# Nanobody mutations against ribonuclease VapC

The target is ribonuclease VapC from Actinomycetes.

Target sequence: MTLVDVGVWLAAVWGKHQHHEVAATWIDEHPGNLLFCRVTQTGLLRLLSNPSVMGSDVVTRSGAWRVFDQLLEDERISWVDEPMELEGVFRAVSAREDNSHKLWTDDYLAAFAQTASVELATLDRKLAARYPSVQVVTLGTGAH

Starting nanobody, numbered sequentially along the chain: EVQLVESGGGLVQAGGSLRLSCVASGITFLPTARAWYRQPPGNERDWVATIHLRRTKYADSVKGRFTVSRDNAKNTLYLQMNSLEPEDTATYYCWDDVYEIWGQGTLVTVSS

Computed backbone of the complex, before any changes:
């Protein structure tokens, strides 16, 4: 079971994305279940409907829902609720003495994956080192 | 302007092959869902094949004879049609489910 980062979902569904082929191939070939949570669901919906991200390929909010619904037609892909114990883990990974405002979503997803005992898949090469207690699958370069 | 344009239709003998193309302009294909439909003369439009990410599904009447594929670099959806039968005679349409648009169609005529 693998919780999939928003960046991986966006790359998989959008043909112009720099990492489209890597993400689409990884999703297609993945042998296990692929998970959305509310944060990754709303994150994907937001990015698909953002013209600064998508340019001329931007979709309506209804179109973004159709993309999400089509992904869930794959029996390996499902949406899962937040684990009951998440807050304690989330506070432990995020209550730091810095002002790194861009880490909140990463901290949340790492806590989710840790609490649910699932892998976390990402395109961000820095994520594995930041969360050593989480089994991080980093997609992309280095495959031979 | 957003368009889907089909091509590759024509007249072919029974048992022959054709490859249809659907090129999108004004948008890039999203690889979630794209489909081929066909409308036989005097009949309603019928589903033929769907590609969703890398998964494919086919109508029973075309399984084993038709193959749908996608080339994202060319913004193109393909339908390879083999072992054509006169019953495959129809106008073939490309559909994008996300943008809810149809192409204009390409006519395929299969003669005995």
């Amino acid at each position: 079971m693998t919780l999939v980062d928003v960046g991986v979902w966006l790359a998989a569904v959008w043909g112009k994305h720099q990492h489209h082929e890597v993400a689409a191939t990884w999703i297609d070939e993945h042998p296990g279940n692929l998970l959305f949570c509310r944060v990754t669901q709303t994150g994907l919906l937001r990015l698909l409907s953002n013209p600064s991200v998508m340019g001329s390929d931007v979709v309506t909010r209804s179109g973004a829902w159709r993309v999400f619904d089509q992904l869930l037609e794959d029996e390996r892909i499902s949406w899962v609720d937040e684990p009951m114990e998440l807050e304690g883990v989330f506070r432990a990974v995020s209550a730091r003495e810095d002002n790194s405002h861009k880490l909140w979503t990463d901290d949340y997803l790492a806590a989710f994956a840790q609490t649910a005992s699932v892998e976390l898949a990402t395109l961000d090469r820095k994520l594995a080192a930041r969360y050593p207690s989480v089994q991080v699958v980093t997609l992309g370069t280095g495959a031979h | 302007e957003v368009q889907l344009v089909e091509s590759g239709g024509g007249l072919v003998q029974a048992g022959g092959s054709l490859r249809l193309s659907c090129v999108a302009s004004g948008i890039t294909f999203l690889p979630t869902a794209r489909a081929w439909y066909r409308q036989p003369p005097g009949n309603e439009r019928d589903w033929v094949a769907t590609i969703h990410l890398r998964r494919t599904k086919y109508a029973d009447s075309v399984k084993g004879r038709f193959t749908v594929s996608r080339d994202n670099a060319k913004n193109t959806l393909y339908l390879q049609m083999n072992s054509l039968e006169p019953e495959d005679t129809a106008t073939y349409y490309c559909w994008d489910d996300v943008y809810e648009i149809w192409g204009q169609g390409t006519l395929v005529t299969v003669s005995s």

All structures and binding effects described here are computed predictions, not measurements.

## CDR1 and CDR2

Provided Gly26Ala, Ile27Val and Pro31Gln in the binder's CDR1 and Arg54Tyr in its CDR2 are present, its predicted hold on the target stays about the same. Neither the starting design nor the mutant can be placed reliably on VapC, so there are no contacts to compare. The start remains the incumbent, the best design so far.

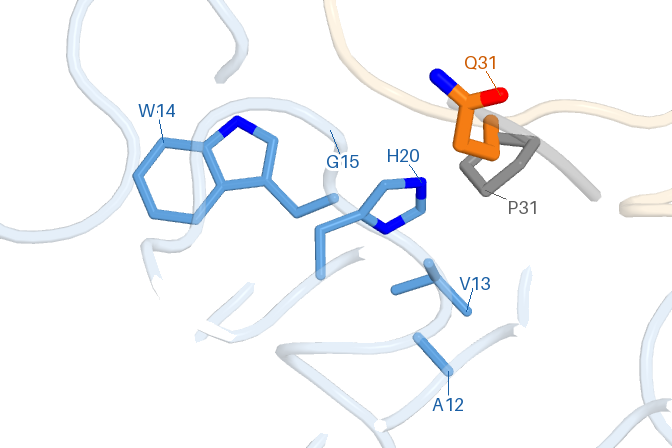
Pro31Gln near target Val13, Trp14, Gly15 and His20, with the old side chain gray, the new one orange and target residues blue. Throughout, dashed lines are the polar contacts of just the one model drawn; the description keeps to bonds found in a majority of the models.

The Thr28Ile, Leu53Ile, Arg54Leu and Arg55Gly mutant is expected to bind less avidly than the incumbent. It removes two positive charges from CDR2 and makes the loops more hydrophobic, but its placement is also uncertain, and contacts cannot explain the decline. It is dropped.

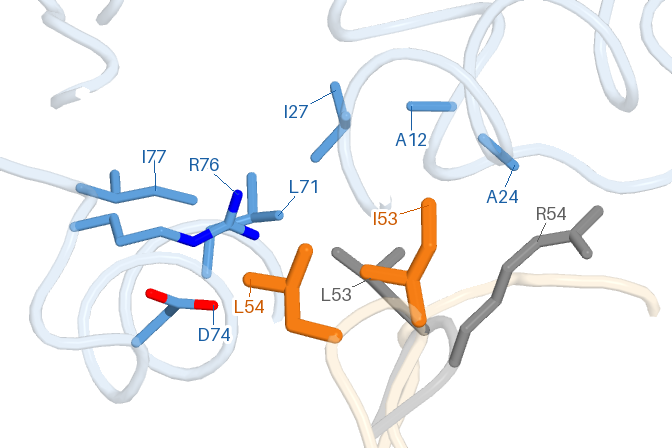
Arg54Leu and Leu53Ile near target Ile27, Leu71, Asp74 and Arg76, with the old binder laid onto the new pose.

Assuming the binder acquires Thr28Tyr, Thr32Leu, Ala33Arg and His52Leu, the modelled complex is more stable, and this mutant becomes the incumbent. A defined binding mode now emerges. Binder Tyr28 lies against target Lys16 and Asp57, and its backbone hydrogen-bonds to that of target Gly15. Binder Leu32 rests on target Val67, and Leu52 on Gln70. Binder Arg33 forms a salt bridge with target Glu73, while leaning on Gln70 and making a backbone hydrogen bond to it. Hydrophobic contact and a matched charge plausibly suit this helix, though no single mutation can take the credit.

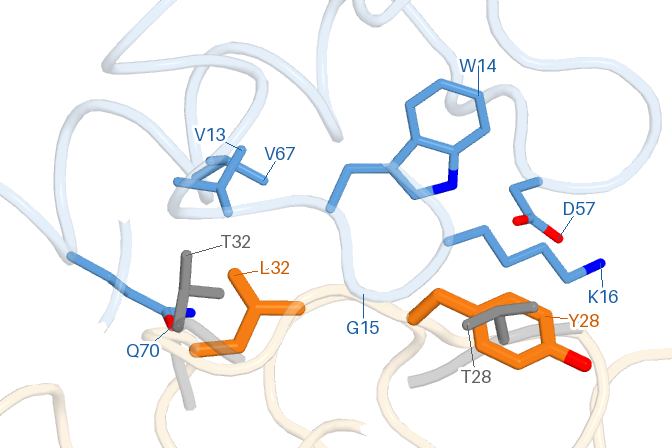
Thr28Tyr and Thr32Leu with target Gly15, Lys16, Asp57, Val67 and Gln70.

Against the new incumbent, Leu30Pro, Leu53Tyr and Arg54Tyr are predicted to bind worse. In the incumbent, binder Leu30 grazes target Val13, Gly15 and His20, binder Leu53 brushes target Ile27 and Leu71, and binder Arg54 lies against target Asp28. The mutant has no dependable placement and is set aside. Proline may constrain CDR1, or the tyrosines may fit poorly, but these effects cannot be separated.

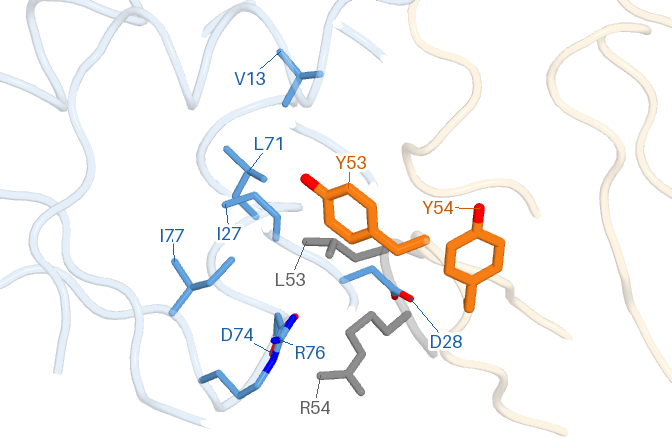
Arg54Tyr and Leu53Tyr near target Ile27, Asp28, Leu71 and Asp74.

## CDR1 positions 31 and 28

With Pro31Gly alone, the binder's predicted grip is essentially unchanged. The proline ring sits against target Val13, whereas glycine only skims Ala12, Val13 and His20. That ring contact seems to contribute little in this arrangement, and the incumbent keeps Pro31.

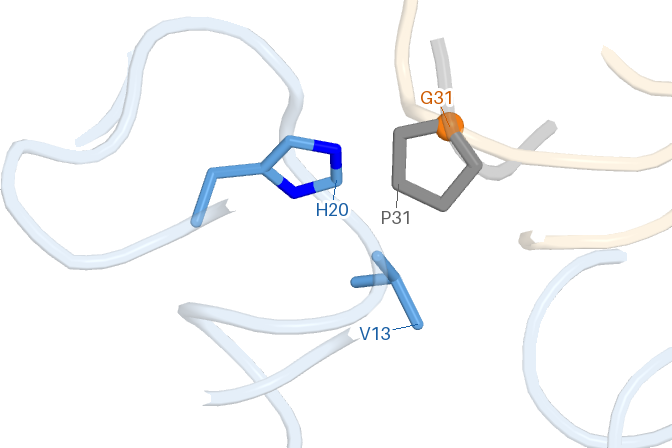
Pro31Gly beside target Val13 and His20, with the old binder laid onto the new pose.

The Tyr28Thr mutant should bind about as well as the incumbent. Tyrosine's backbone bond to target Gly15 gives way to hydrogen bonds from threonine to target Lys16 and Asp57, and contact with Lys16 persists. A small polar residue apparently serves this charged patch as well as a large aromatic one. Because this restores the starting residue, it also suggests that the earlier gain does not depend on tyrosine. Tyr28 nevertheless stays.

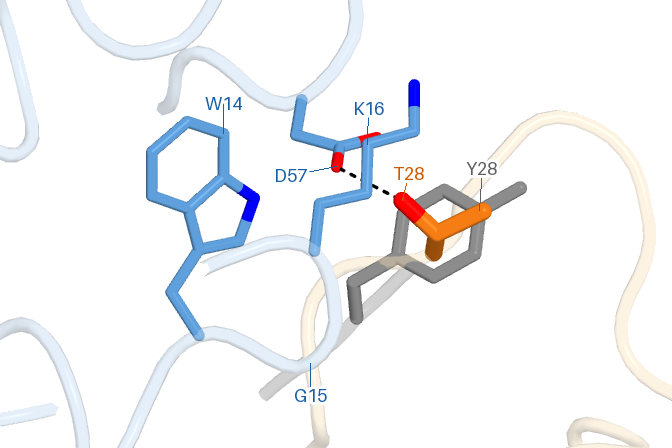
Tyr28Thr with target Trp14, Gly15, Lys16 and Asp57.

## CDR3 and the neighboring loops

Assuming the binder takes on Val98Ile in CDR3, the computed complex is about as stable as before. Both residues make a backbone hydrogen bond to target Arg66 and touch Val67, and the larger isoleucine also presses on Arg66 and Gln70. Elsewhere, binder Phe29 gains contact with target Val67 and binder Leu53 with target Asp74, while binder Asn72 loses its hydrogen bond to target His20. The extra packing brings no clear benefit, so Val98 is retained.

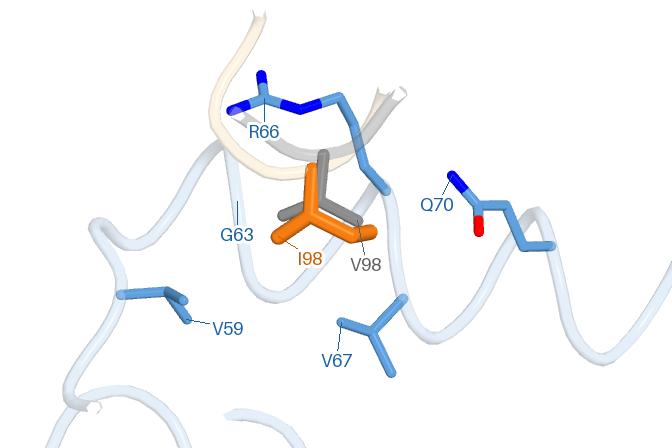
Val98Ile with target Gly63, Arg66, Val67 and Gln70.

Compared with the incumbent, Arg33Asn, Arg54Tyr and Tyr99Leu come out worse in the prediction. Asparagine cannot reproduce the salt bridge from binder Arg33 to target Glu73, and the arginine beside target Asp28 goes too. Binder Tyr99, which hydrogen-bonds to the backbone of target Asp57 and rests on Val59, becomes a side chain with no polar group. Any of these changes might explain why the binding mode becomes uncertain. None is kept.

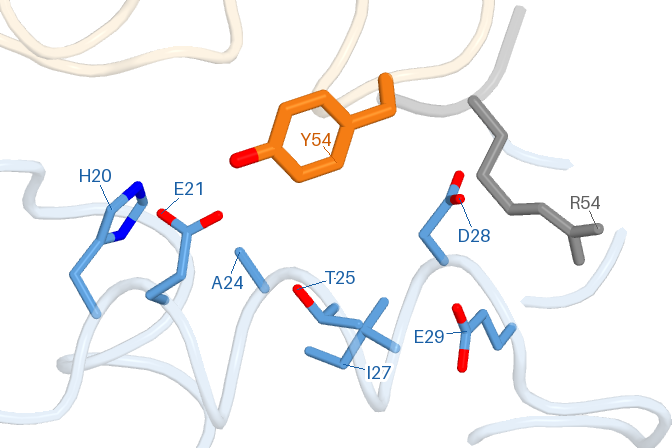
Arg54Tyr near target Ala24, Ile27, Asp28 and Glu29.

Provided Tyr28His, Leu32Tyr, Leu52Gln and Arg54Asp are present, the binder's hold is expected to loosen. The incumbent uses these positions to touch the target's Gly15–Lys16 stretch, Val67, Gln70 and Asp28, respectively, while the mutant cannot be positioned with any certainty. An aspartate near target Asp28 could be repelled, although the other mutations may matter as much. The incumbent stands.

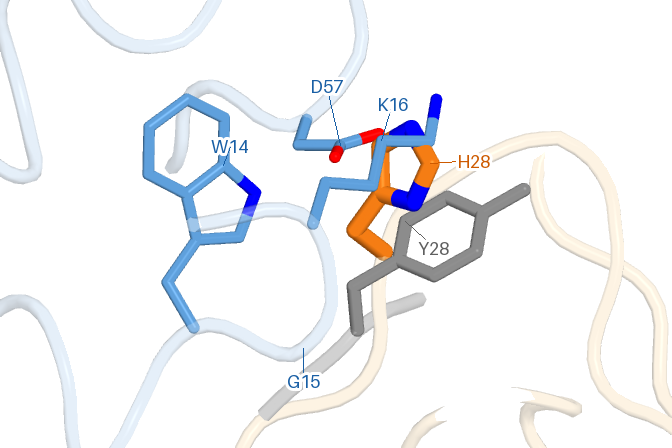
Tyr28His near target Gly15, Lys16 and Asp57, with the mutant laid onto the earlier design's pose.

The Gly26Tyr, Leu30Thr and Arg33Glu mutant should bind less avidly than the incumbent, and it is discarded. It too lacks a well-defined position on the target. Binder Gly26 has no persistent contact to lose, and Leu30 only light ones. The charge reversal at position 33 is therefore the natural suspect, since it would confront target Glu73 with another acid, but it is not tested alone.

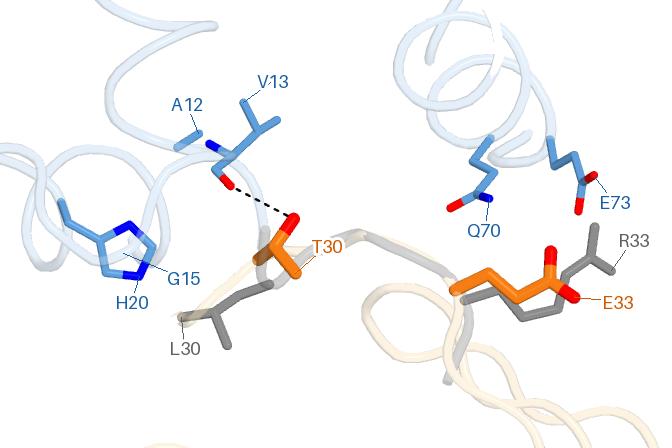
Leu30Thr and Arg33Glu with target Val13, His20, Gln70 and Glu73.

Assuming the binder acquires Leu30Arg, Leu52Gly and Glu100Arg, the predicted complex is more stable, and all three pass into a new incumbent. Where leucine only grazes the surface, binder Arg30 lies along target His20 and Ala24, forms a salt bridge with Asp28, and bonds backbone to backbone with Val13. Binder Arg54 moves from target Asp28 to a salt bridge with Asp74, and binder Asn72 loses its bond to target His20. Gly52 gives up the contact with target Gln70. Binder Arg100, unlike the glutamate it replaces, reaches target Arg66, despite their like charges. Better pairing with the target's acids plausibly outweighs these costs, though the individual contributions are unknown.

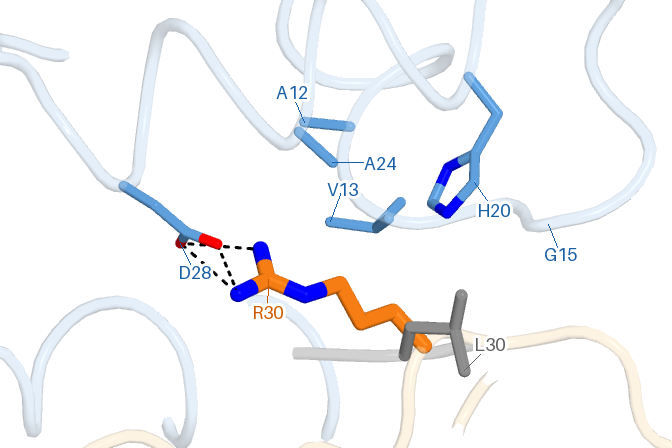
Leu30Arg with target Val13, His20, Ala24 and Asp28.

## CDR1 and the target around Val13

Set against this incumbent, Pro31Gly is predicted to bind far better, and it is carried forward. Here proline has no lasting contact, and glycine merely brushes target Gln70 and Glu73, but the binder settles differently. Binder Ile27 now lies on target Val13 and Trp14, and framework residue Val2 reaches target Asp57. Binder Tyr28 leaves target Gly15 and Lys16, and binder Phe29 leaves target Leu48.

Glycine's backbone freedom probably permits this rearrangement. The same mutation makes little difference earlier, so its value appears to depend on one or more of Arg30, Gly52 and Arg100.

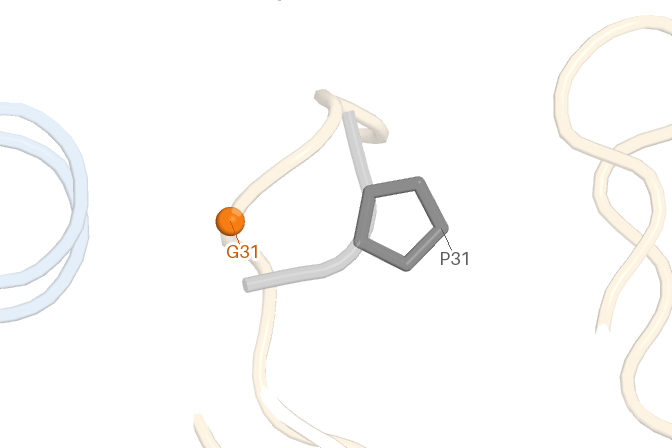
Pro31Gly, with the old binder laid onto the new pose and no target residue close enough to be drawn.

With Tyr28Phe, the binder's predicted hold loosens sharply, so tyrosine stays. Only a hydroxyl is removed, yet the binder moves. The backbone bond from position 28 switches from target Val13 to Gly15, and the ring meets Lys16. Binder Phe29 gains target Leu48, Met54 and Val59, but binder Ile27 loses target Val13 and Trp14, and Val2 loses Asp57. This resembles the arrangement before Pro31Gly. Tyrosine may favor the newer one, though its contacts do not reveal why the hydroxyl would matter.

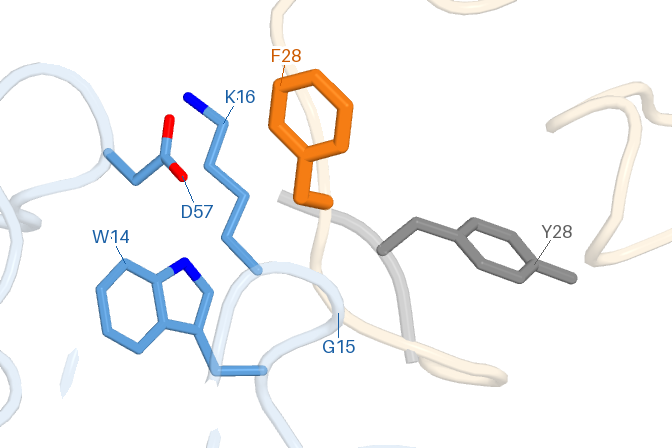
Tyr28Phe near target Trp14, Gly15, Lys16 and Asp57, with the old binder laid onto the new pose.

The Phe29Leu, Arg30Ile, Gly31Asn and Tyr99Arg mutant is expected to bind far less avidly than the incumbent, and it is not kept. Binder Phe29 spans target Val13, Val67, Gln70 and Leu71, whereas leucine reaches only Val13 and Trp14. Binder Ile30 lies against target Gly15 and His20 and bonds to the Val13 backbone, but cannot replace arginine's salt bridges to Asp28 and Asp74. Binder Asn31 just grazes target Ala24. Binder Arg99 preserves the hydrogen bond to target Asp57 but not tyrosine's packing there or on Val59. The binder also shifts, returning Tyr28 to target Gly15 and Lys16 and breaking the Val2 and Ile27 contacts. Several losses probably combine.

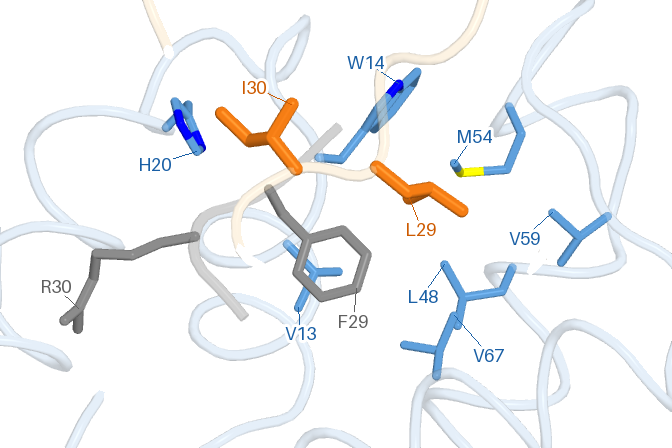
Phe29Leu and Arg30Ile near target Val13, Trp14, His20 and Val67, with the old binder laid onto the new pose.

Assuming the binder acquires Gly26Thr, Tyr28Phe, Arg30Gln and Leu53Phe, the modelled complex is less stable, and the incumbent remains. New contacts do form. Binder Thr26 hydrogen-bonds to target Asp57, which glycine only brushes, and Phe28 rests on Val67 instead of bonding to Val13. Binder Phe53 extends leucine's contact with target Asp74 to target Ile27, Leu71 and Ile77, while binder Arg54 pairs with Asp74, close to the like-charged Arg76. However, binder Gln30 holds no stable contact, and the repositioned binder again loses Val2 from target Asp57 and its Ile27 from target Val13 and Trp14. The additions apparently cannot make up for those losses and the missing Arg30 salt bridges.

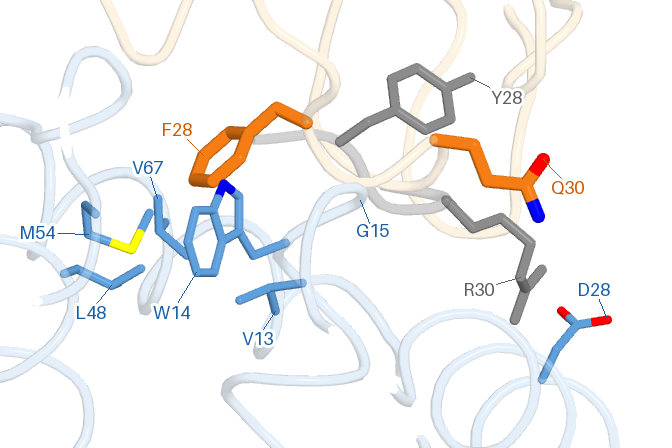
Tyr28Phe and Arg30Gln with target Val13, Trp14, Asp28 and Val67.

## The complete interface

The best design overall carries Thr28Tyr, Leu30Arg, Pro31Gly, Thr32Leu, Ala33Arg, His52Gly and Glu100Arg. It is predicted to bind far better than the start, with a confidently modelled interface.

Final sequence: EVQLVESGGGLVQAGGSLRLSCVASGIYFRGLRRAWYRQPPGNERDWVATIGLRRTKYADSVKGRFTVSRDNAKNTLYLQMNSLEPEDTATYYCWDDVYRIWGQGTLVTVSS

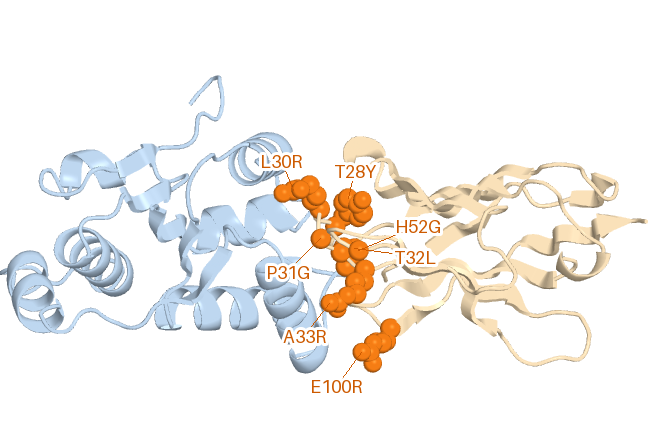
The whole final complex, with the target pale blue, the binder pale orange and side chains that differ from the start as orange spheres.

The predictions favor a hydrophobic CDR1 contact, with binder Ile27 on target Val13, Trp14 and Met54, and aromatic Phe29 across Val13, Val67, Gln70 and Leu71. This arrangement appears with flexible Gly31 and is lost when phenylalanine replaces Tyr28. These two positions are the best supported by single mutations, although both are tolerant in the earlier binding mode.

Around that core, the predictions favor long, positive side chains facing the target's acids: binder Arg30 with Asp28 and Asp74, Arg33 with Glu73, and Arg54 with Glu75. In CDR3, binder Asp97 hydrogen-bonds to target Arg66 and Gln70, a small branched residue at position 98 suffices against Val67, and Tyr99 supplies both a ring and a hydrogen bond at the Asp57–Val59 loop.

The predictions weigh against neutralizing or reversing those arginines, though that evidence comes only from combined mutations. They also weigh against changes that pull binder Ile27 off target Val13 and Trp14, even when new contacts form elsewhere.